# Fitting a nanobody to a Bauldia litoralis response regulator

The target is a response regulator receiver domain-containing protein from Bauldia litoralis: MKRTAGGPLSGLSVLIVEDEFLIAVEAQRIIEEAGAASAWPVNSVDAARKHLANQSVDVVILDMRLGDGDSGGLMAELLACGTPFVIASGLAMTHSHAAVVVMKPYRDIDLVDAILATMASSRNS

The starting binder is a nanobody (VHH) of 122 residues: QVQLQESGGGLVQAGGSLRLSCAASGRTDSLEGMGWFRQAPGKEREFVAAVNLEYGGTYNADSVKGRFTISRDNAKNTVSLQMNSLKPEDTAVYYCAASLRFNLRASRYDYWGQGTQVTVSS

Predicted structure:
Amino acid sequence: MKRTAGGPLSGLSVLIVEDEFLIAVEAQRIIEEAGAASAWPVNSVDAARKHLANQSVDVVILDMRLGDGDSGGLMAELLACGTPFVIASGLAMTHSHAAVVVMKPYRDIDLVDAILATMASSRNS
Amino acid sequence: QVQLQESGGGLVQAGGSLRLSCAASGRTDSLEGMGWFRQAPGKEREFVAAVNLEYGGTYNADSVKGRFTISRDNAKNTVSLQMNSLKPEDTAVYYCAASLRFNLRASRYDYWGQGTQVTVSS
């Protein structure tokens, strides 16, 4: 089992909002192998809200095609609170406002780079 | 220290149903996840289903989605897998597993049962 305390995501707590098992498990693997302190998968917006209400989260990976259909509402809440996030999308689209997007299916480096990009914007404020 | 005991495996005809149960005992109040994995001869152990014990959300492998349902009781000590519309390719040893941190990867599960055989015949 490889874990590095000094990996690029070292110390970060990451919430993965994704209802597809293969995508959720791969995202969890990538983030943990990159050194994150936690990578917590949830399968719905409601579960994401409960987690955010009870736990500190440094960054959220948000799938826009969740089964309960309220990803847009959660995105608005994250923006309002200033919580960094990455949009995971299966469609080749540009979200209109500075959102960091990673295209599914993504490579390990694509997800890690997207997380670092959204965190860098946060650190500069 | 958590101990897990599976039950409910057996031989069933294709199209049939089985219900597996997993009883957890010991220091179960710290568990965040419980789930089922399976291993067929010559294959790697594969994820079947898991439930988040904090929030109740579930994940199912695509190969069993719509056919298998994971559930828990209110005390978080027992997890069941209802397996419907069984196919010969579902034949495997089924393992209950539990994790301190909710995780979908087999390598991250801290406690494992002994396994129970499920055999689906044509």

Residues are numbered sequentially along each chain, without an antibody numbering scheme. Nothing here is measured in a laboratory: every structure and outcome is a computed prediction.

On the target, one helix presents nonpolar Phe21, Ala24 and Val25, followed by Gln28, Arg29, Glu32 and Glu33. A strand carries Trp40, Pro41 and Val42, leading to Asn43 in a loop and a second helix bearing Lys50 and His51. The binder's CDR3 loop lies along the first helix, CDR2 reaches the strand and second helix, and CDR1 touches Trp40. Both chains have a Glu32, so watch which is meant.

## Trial 1: T58F

Replacing the binder's Thr58, in CDR2, with phenylalanine gives a better predicted binder. Both residues hydrogen-bond to the target's Asn43 through their backbone, and the ring gains no contact of its own, so the contacts leave the improvement unexplained. T58F is carried forward as the running best.

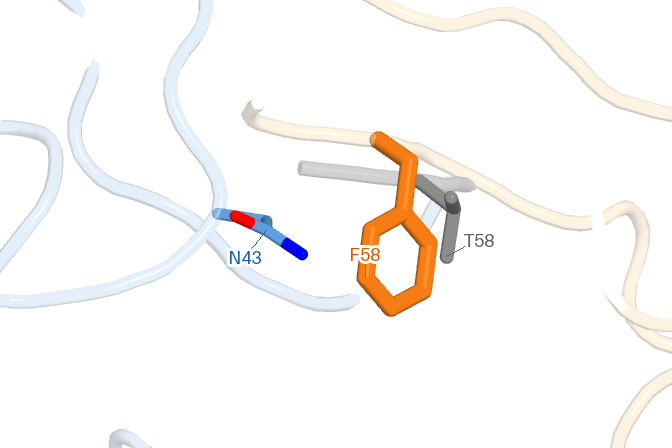
T58F beside the target's Asn43, with the old side chain gray, the new one orange and target residues blue. Dashes in these pictures mark polar contacts in a single prediction; only those that persist from model to model count as bonds in the text.

## Trial 2: F102M

With F102M in CDR3, computed binding goes down. Methionine keeps the backbone hydrogen bond to the target's Gln28 and still rests on Pro41, although the binder's Tyr59 loses touch with the target's Asp19. A rigid ring may seat the binder better than a flexible chain does. Phe102 stays.

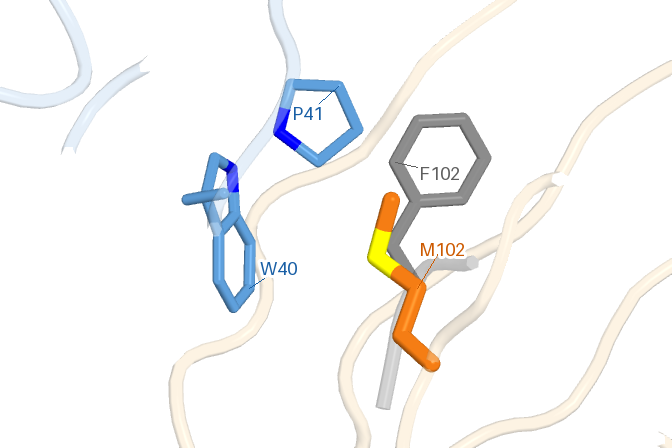
F102M with the target's Trp40 and Pro41.

## Trial 3: Y59I

The CDR2 replacement Y59I brings a large predicted loss. Tyr59 hydrogen-bonds to the target's backbone at Glu18 and Val42 while lying against Asp19, Phe21, Ala24, Pro41, Val42 and Asn43. With isoleucine, the complex cannot be modelled confidently. This shorter side chain has neither a ring nor a hydroxyl, and probably cannot fill the same space or satisfy its polar groups. Tyr59 is kept.

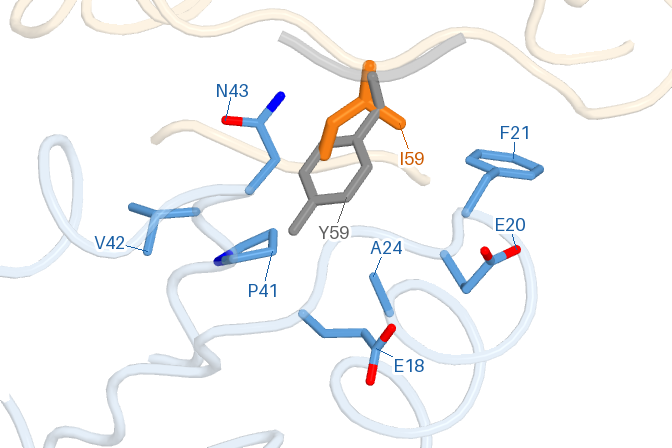
Y59I with the target's Glu18, Glu20, Phe21, Ala24, Pro41, Val42 and Asn43.

## Trial 4: Y55L

Y55L, also in CDR2, is predicted to diminish binding. In the running best, Tyr55 spreads across the target's Lys50, His51 and Asn54 and hydrogen-bonds to Gln55. Leucine reaches only His51, suggesting that this polar surface suits a longer side chain with a polar tip. The replacement is dropped.

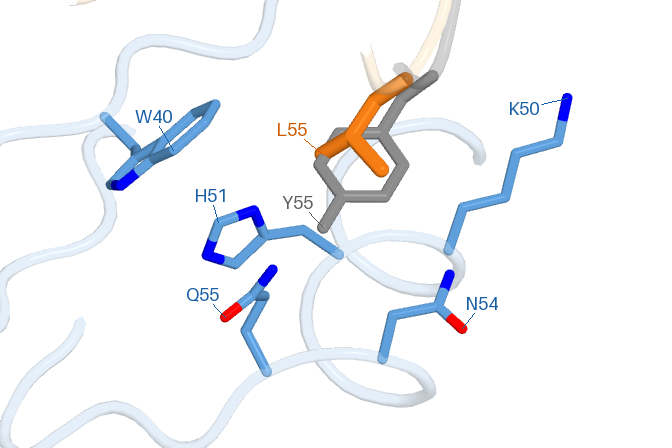
Y55L with the target's Trp40, Lys50, His51, Asn54 and Gln55.

## Trial 5: L104V

Shortening CDR3's Leu104 to valine makes a far poorer predicted binder. Leucine nestles among the target's Phe21, Ala24, Val25 and Pro41, with its backbone hydrogen-bonded to Gln28. The valine variant has no reliable placement on the target. Both side chains are hydrophobic, so shape is the likely issue: valine branches closer to the backbone and reaches less far. Leu104 remains.

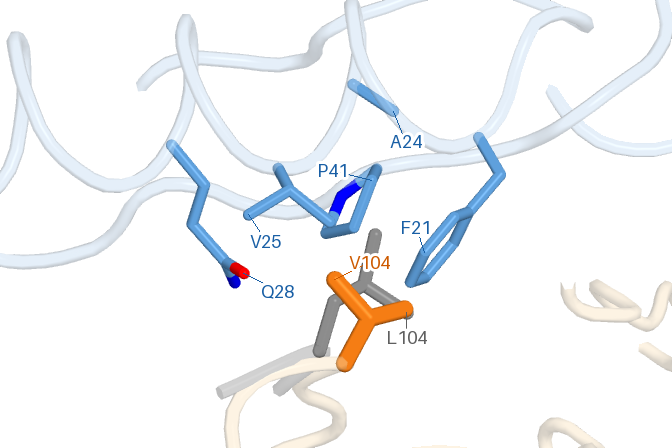
L104V with the target's Phe21, Ala24, Val25, Gln28 and Pro41.

## Trial 6: E32V and F102H

Together, E32V in CDR1 and F102H in CDR3 send computed binding sharply down. Beforehand, the binder's Glu32 only grazes the target's Trp40, while Phe102 meets Pro41 and Gln28. Afterwards, the binding arrangement is too uncertain to interpret. A more polar ring may suit Pro41 poorly, or valine may disturb CDR1, but the paired change cannot separate these possibilities. Neither replacement is kept.

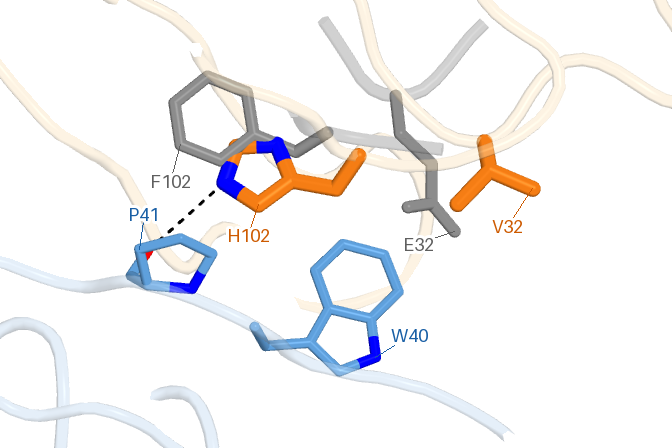
The binder's E32V and F102H with the target's Trp40 and Pro41.

## Trial 7: N52D

N52D in CDR2 produces a large predicted gain. Asn52 has no consistent contact with the target, whereas aspartate both touches Trp40 and hydrogen-bonds to it. The binder's Glu54 and Phe102 also settle against that tryptophan. A carboxylate is a good acceptor for an indole NH, so the new bond may draw the neighboring residues into place. N52D joins T58F in the running best.

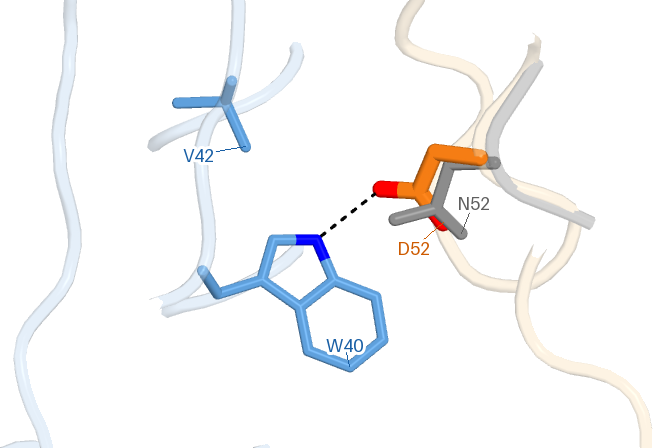
N52D with the target's Trp40 and Val42.

## Trial 8: E54V

E54V leaves predicted binding about the same. Glutamate and valine at this CDR2 position both lean on the target's Trp40, which suggests that the contact does not depend on charge. The running best retains Glu54.

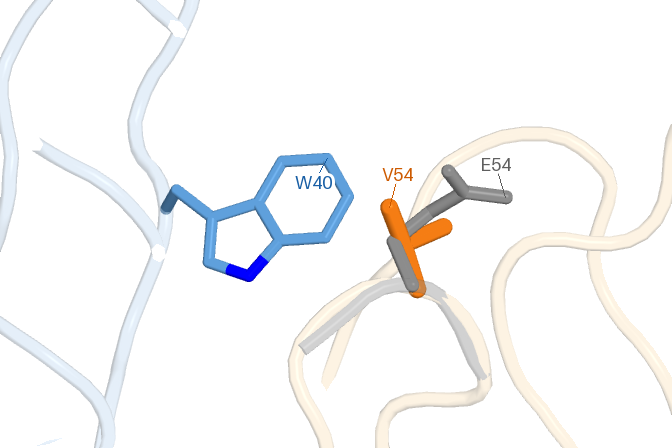
E54V beside the target's Trp40.

## Trial 9: E32D

Trimming the binder's Glu32 to aspartate makes little difference to computed binding. The shorter CDR1 side chain keeps its negative charge and its contact with the target's Trp40, so the extra length seems dispensable here. Glu32 stays.

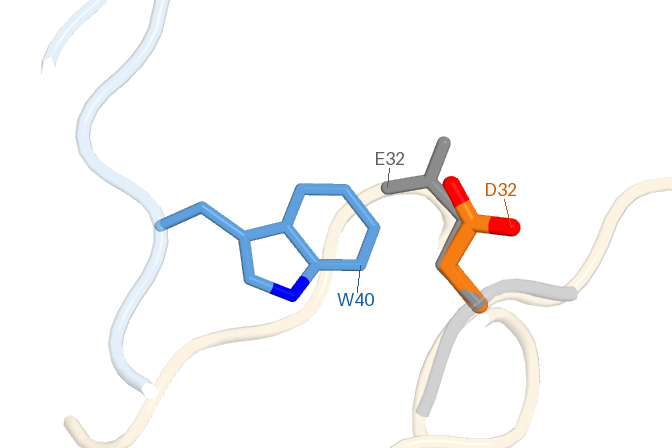
The binder's E32D beside the target's Trp40.

## Trial 10: R105L

R105L in CDR3 is expected to hurt binding. Arg105 lies along the target's Val25 and Arg29 and forms salt bridges with the target's Glu32 and Glu33. Leucine preserves the packing but cannot pair with those acids, which points to the positive charge as the useful feature. Arg105 is retained.

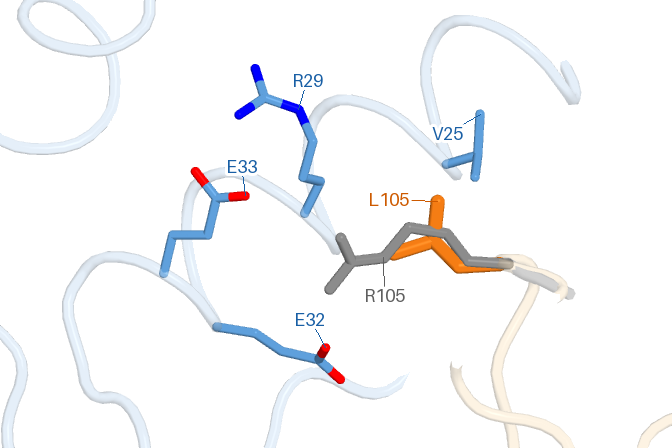
R105L with the target's Val25, Arg29, Glu32 and Glu33.

## Trial 11: D52R and N103T

D52R in CDR2 and N103T in CDR3 are jointly predicted to boost binding. Where Asp52 engages the target's Trp40, the longer arginine lies on Val42 and hydrogen-bonds to His51. Asn103 touches the target's Gln28 and hydrogen-bonds to the target's Glu32; threonine bonds to Gln28 instead.

Neighbors shift too. The binder's Glu32, Glu54 and Tyr55 stop packing against Trp40, though that Glu32 now hydrogen-bonds to it, and Arg105 gains contact with Gln28. Since opposite charges have each appeared at position 52 in an improved design, finding a hydrogen-bond partner may matter more there than the sign of the charge. Neither replacement can be credited alone, and both enter the running best.

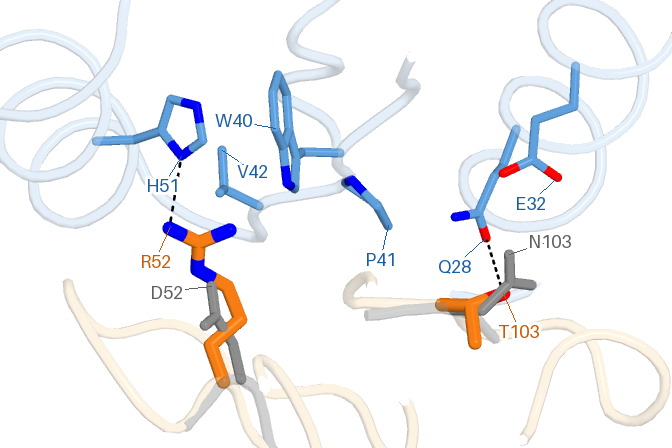
D52R and N103T with the target's Gln28, Glu32, Trp40, Pro41, Val42 and His51.

## Trial 12: R108I

Computed binding falls steeply with R108I in CDR3. Arg108 forms a salt bridge with the target's Glu32, which isoleucine merely brushes. The binder's Tyr59 also loses a hydrogen bond to the target's Asn43 backbone, and Arg105 slips off Gln28. These wider changes suggest that the salt bridge helps position the whole binder. Arg108 stays.

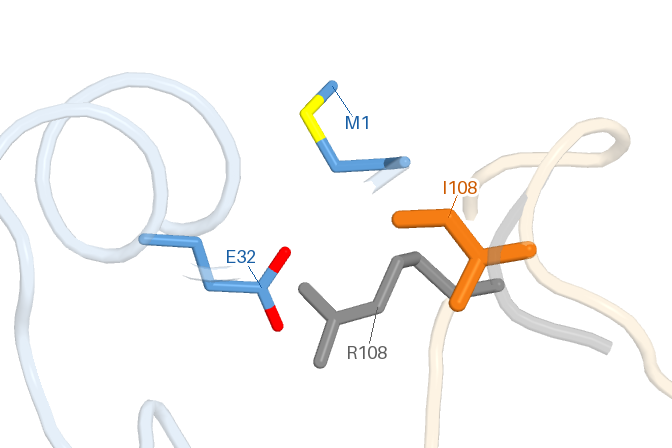
R108I with the target's Met1 and Glu32.

## Trial 13: Y59L

Y59L yields a much poorer predicted binder. In the running best, CDR2's Tyr59 retains its broad packing and hydrogen-bonds to the target's backbone at Glu18, Val42 and Asn43. Leucine, like isoleucine, leaves no trustworthy model of the complex, so aliphatic bulk appears insufficient however it is branched. The replacement is discarded.

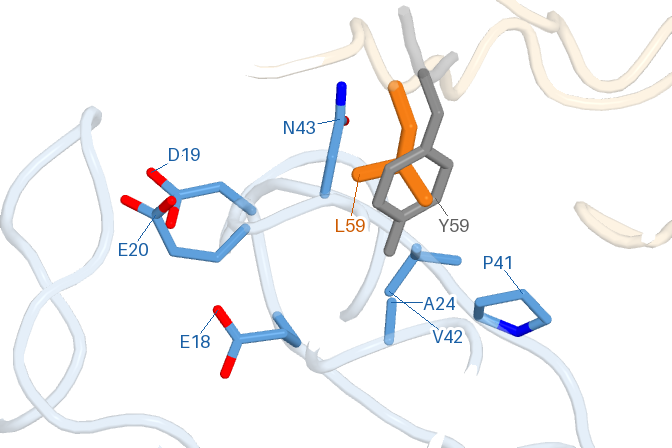
Y59L with the target's Glu18, Asp19, Glu20, Ala24, Pro41, Val42 and Asn43.

## Trial 14: Y59K

Lysine at the same position, Y59K, is expected to hurt binding severely. Tyrosine's packing and hydrogen bonds again give way to an uncertain placement. Lysine has length and a charge complementary to the target's nearby Glu18 and Asp19, yet these apparently cannot substitute for a flat ring bearing a hydroxyl. Tyr59 remains.

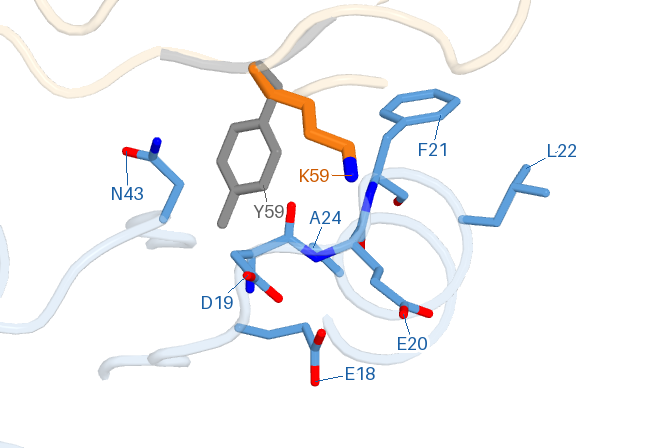
Y59K laid onto the earlier design's pose, with the target's Glu18, Asp19, Glu20, Phe21, Leu22, Ala24 and Asn43.

## Trial 15: F58T

Restoring threonine in CDR2 with F58T is a predicted loss. The backbone hydrogen bond to the target's Asn43 survives, but the binder's Arg52 no longer rests on the target's Val42. Phenylalanine may support the loop's shape indirectly, which would also fit its advantage in trial 1, before Arg52 is present. Phe58 is kept.

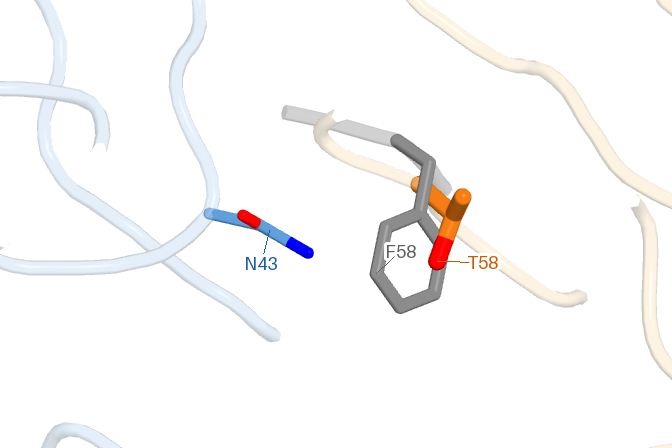
F58T beside the target's Asn43.

## The final design

The best design overall comes from trial 11 and carries T58F, N52R (by way of aspartate) and N103T. It is a far better predicted binder than the start, with a confidently modelled interface.

Its sequence is: QVQLQESGGGLVQAGGSLRLSCAASGRTDSLEGMGWFRQAPGKEREFVAAVRLEYGGFYNADSVKGRFTISRDNAKNTVSLQMNSLKPEDTAVYYCAASLRFTLRASRYDYWGQGTQVTVSS

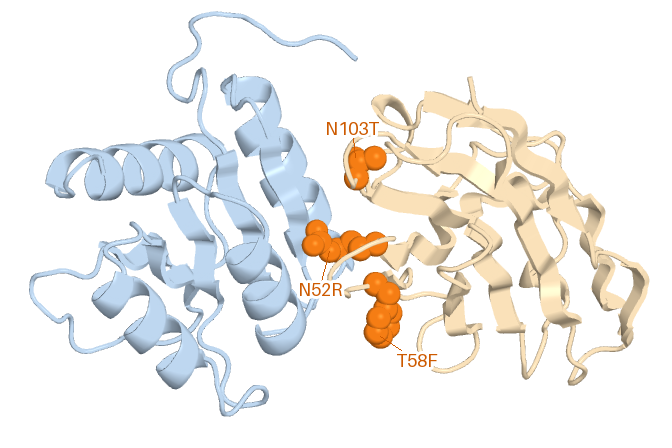
The final complex, with the target pale blue, the binder pale orange and side chains that differ from the start as orange spheres.

## What this target wants from a binder

The predictions favor a core built on the binder's Tyr59 and Leu104. Position 59 calls for tyrosine's combination of ring packing and hydrogen bonding to the target's backbone, while 104 calls for leucine's reach into the nonpolar patch around the target's Phe21 and Val25. Arginines at binder positions 105 and 108 complement the target's acidic Glu32 and Glu33.

Around that core, the predictions favor tyrosine at 55, phenylalanine at 58 and 102, and a side chain at 52 that hydrogen-bonds to the target: aspartate, or better still arginine accompanied by Thr103. Binder positions 32 and 54 look more forgiving, accepting aspartate and valine respectively in the Asp52 design.

The replacements to avoid, by these predictions, are aliphatic residues or lysine at 59, valine at 104, the pairing of E32V with F102H, and hydrophobic residues in place of Arg105 or Arg108.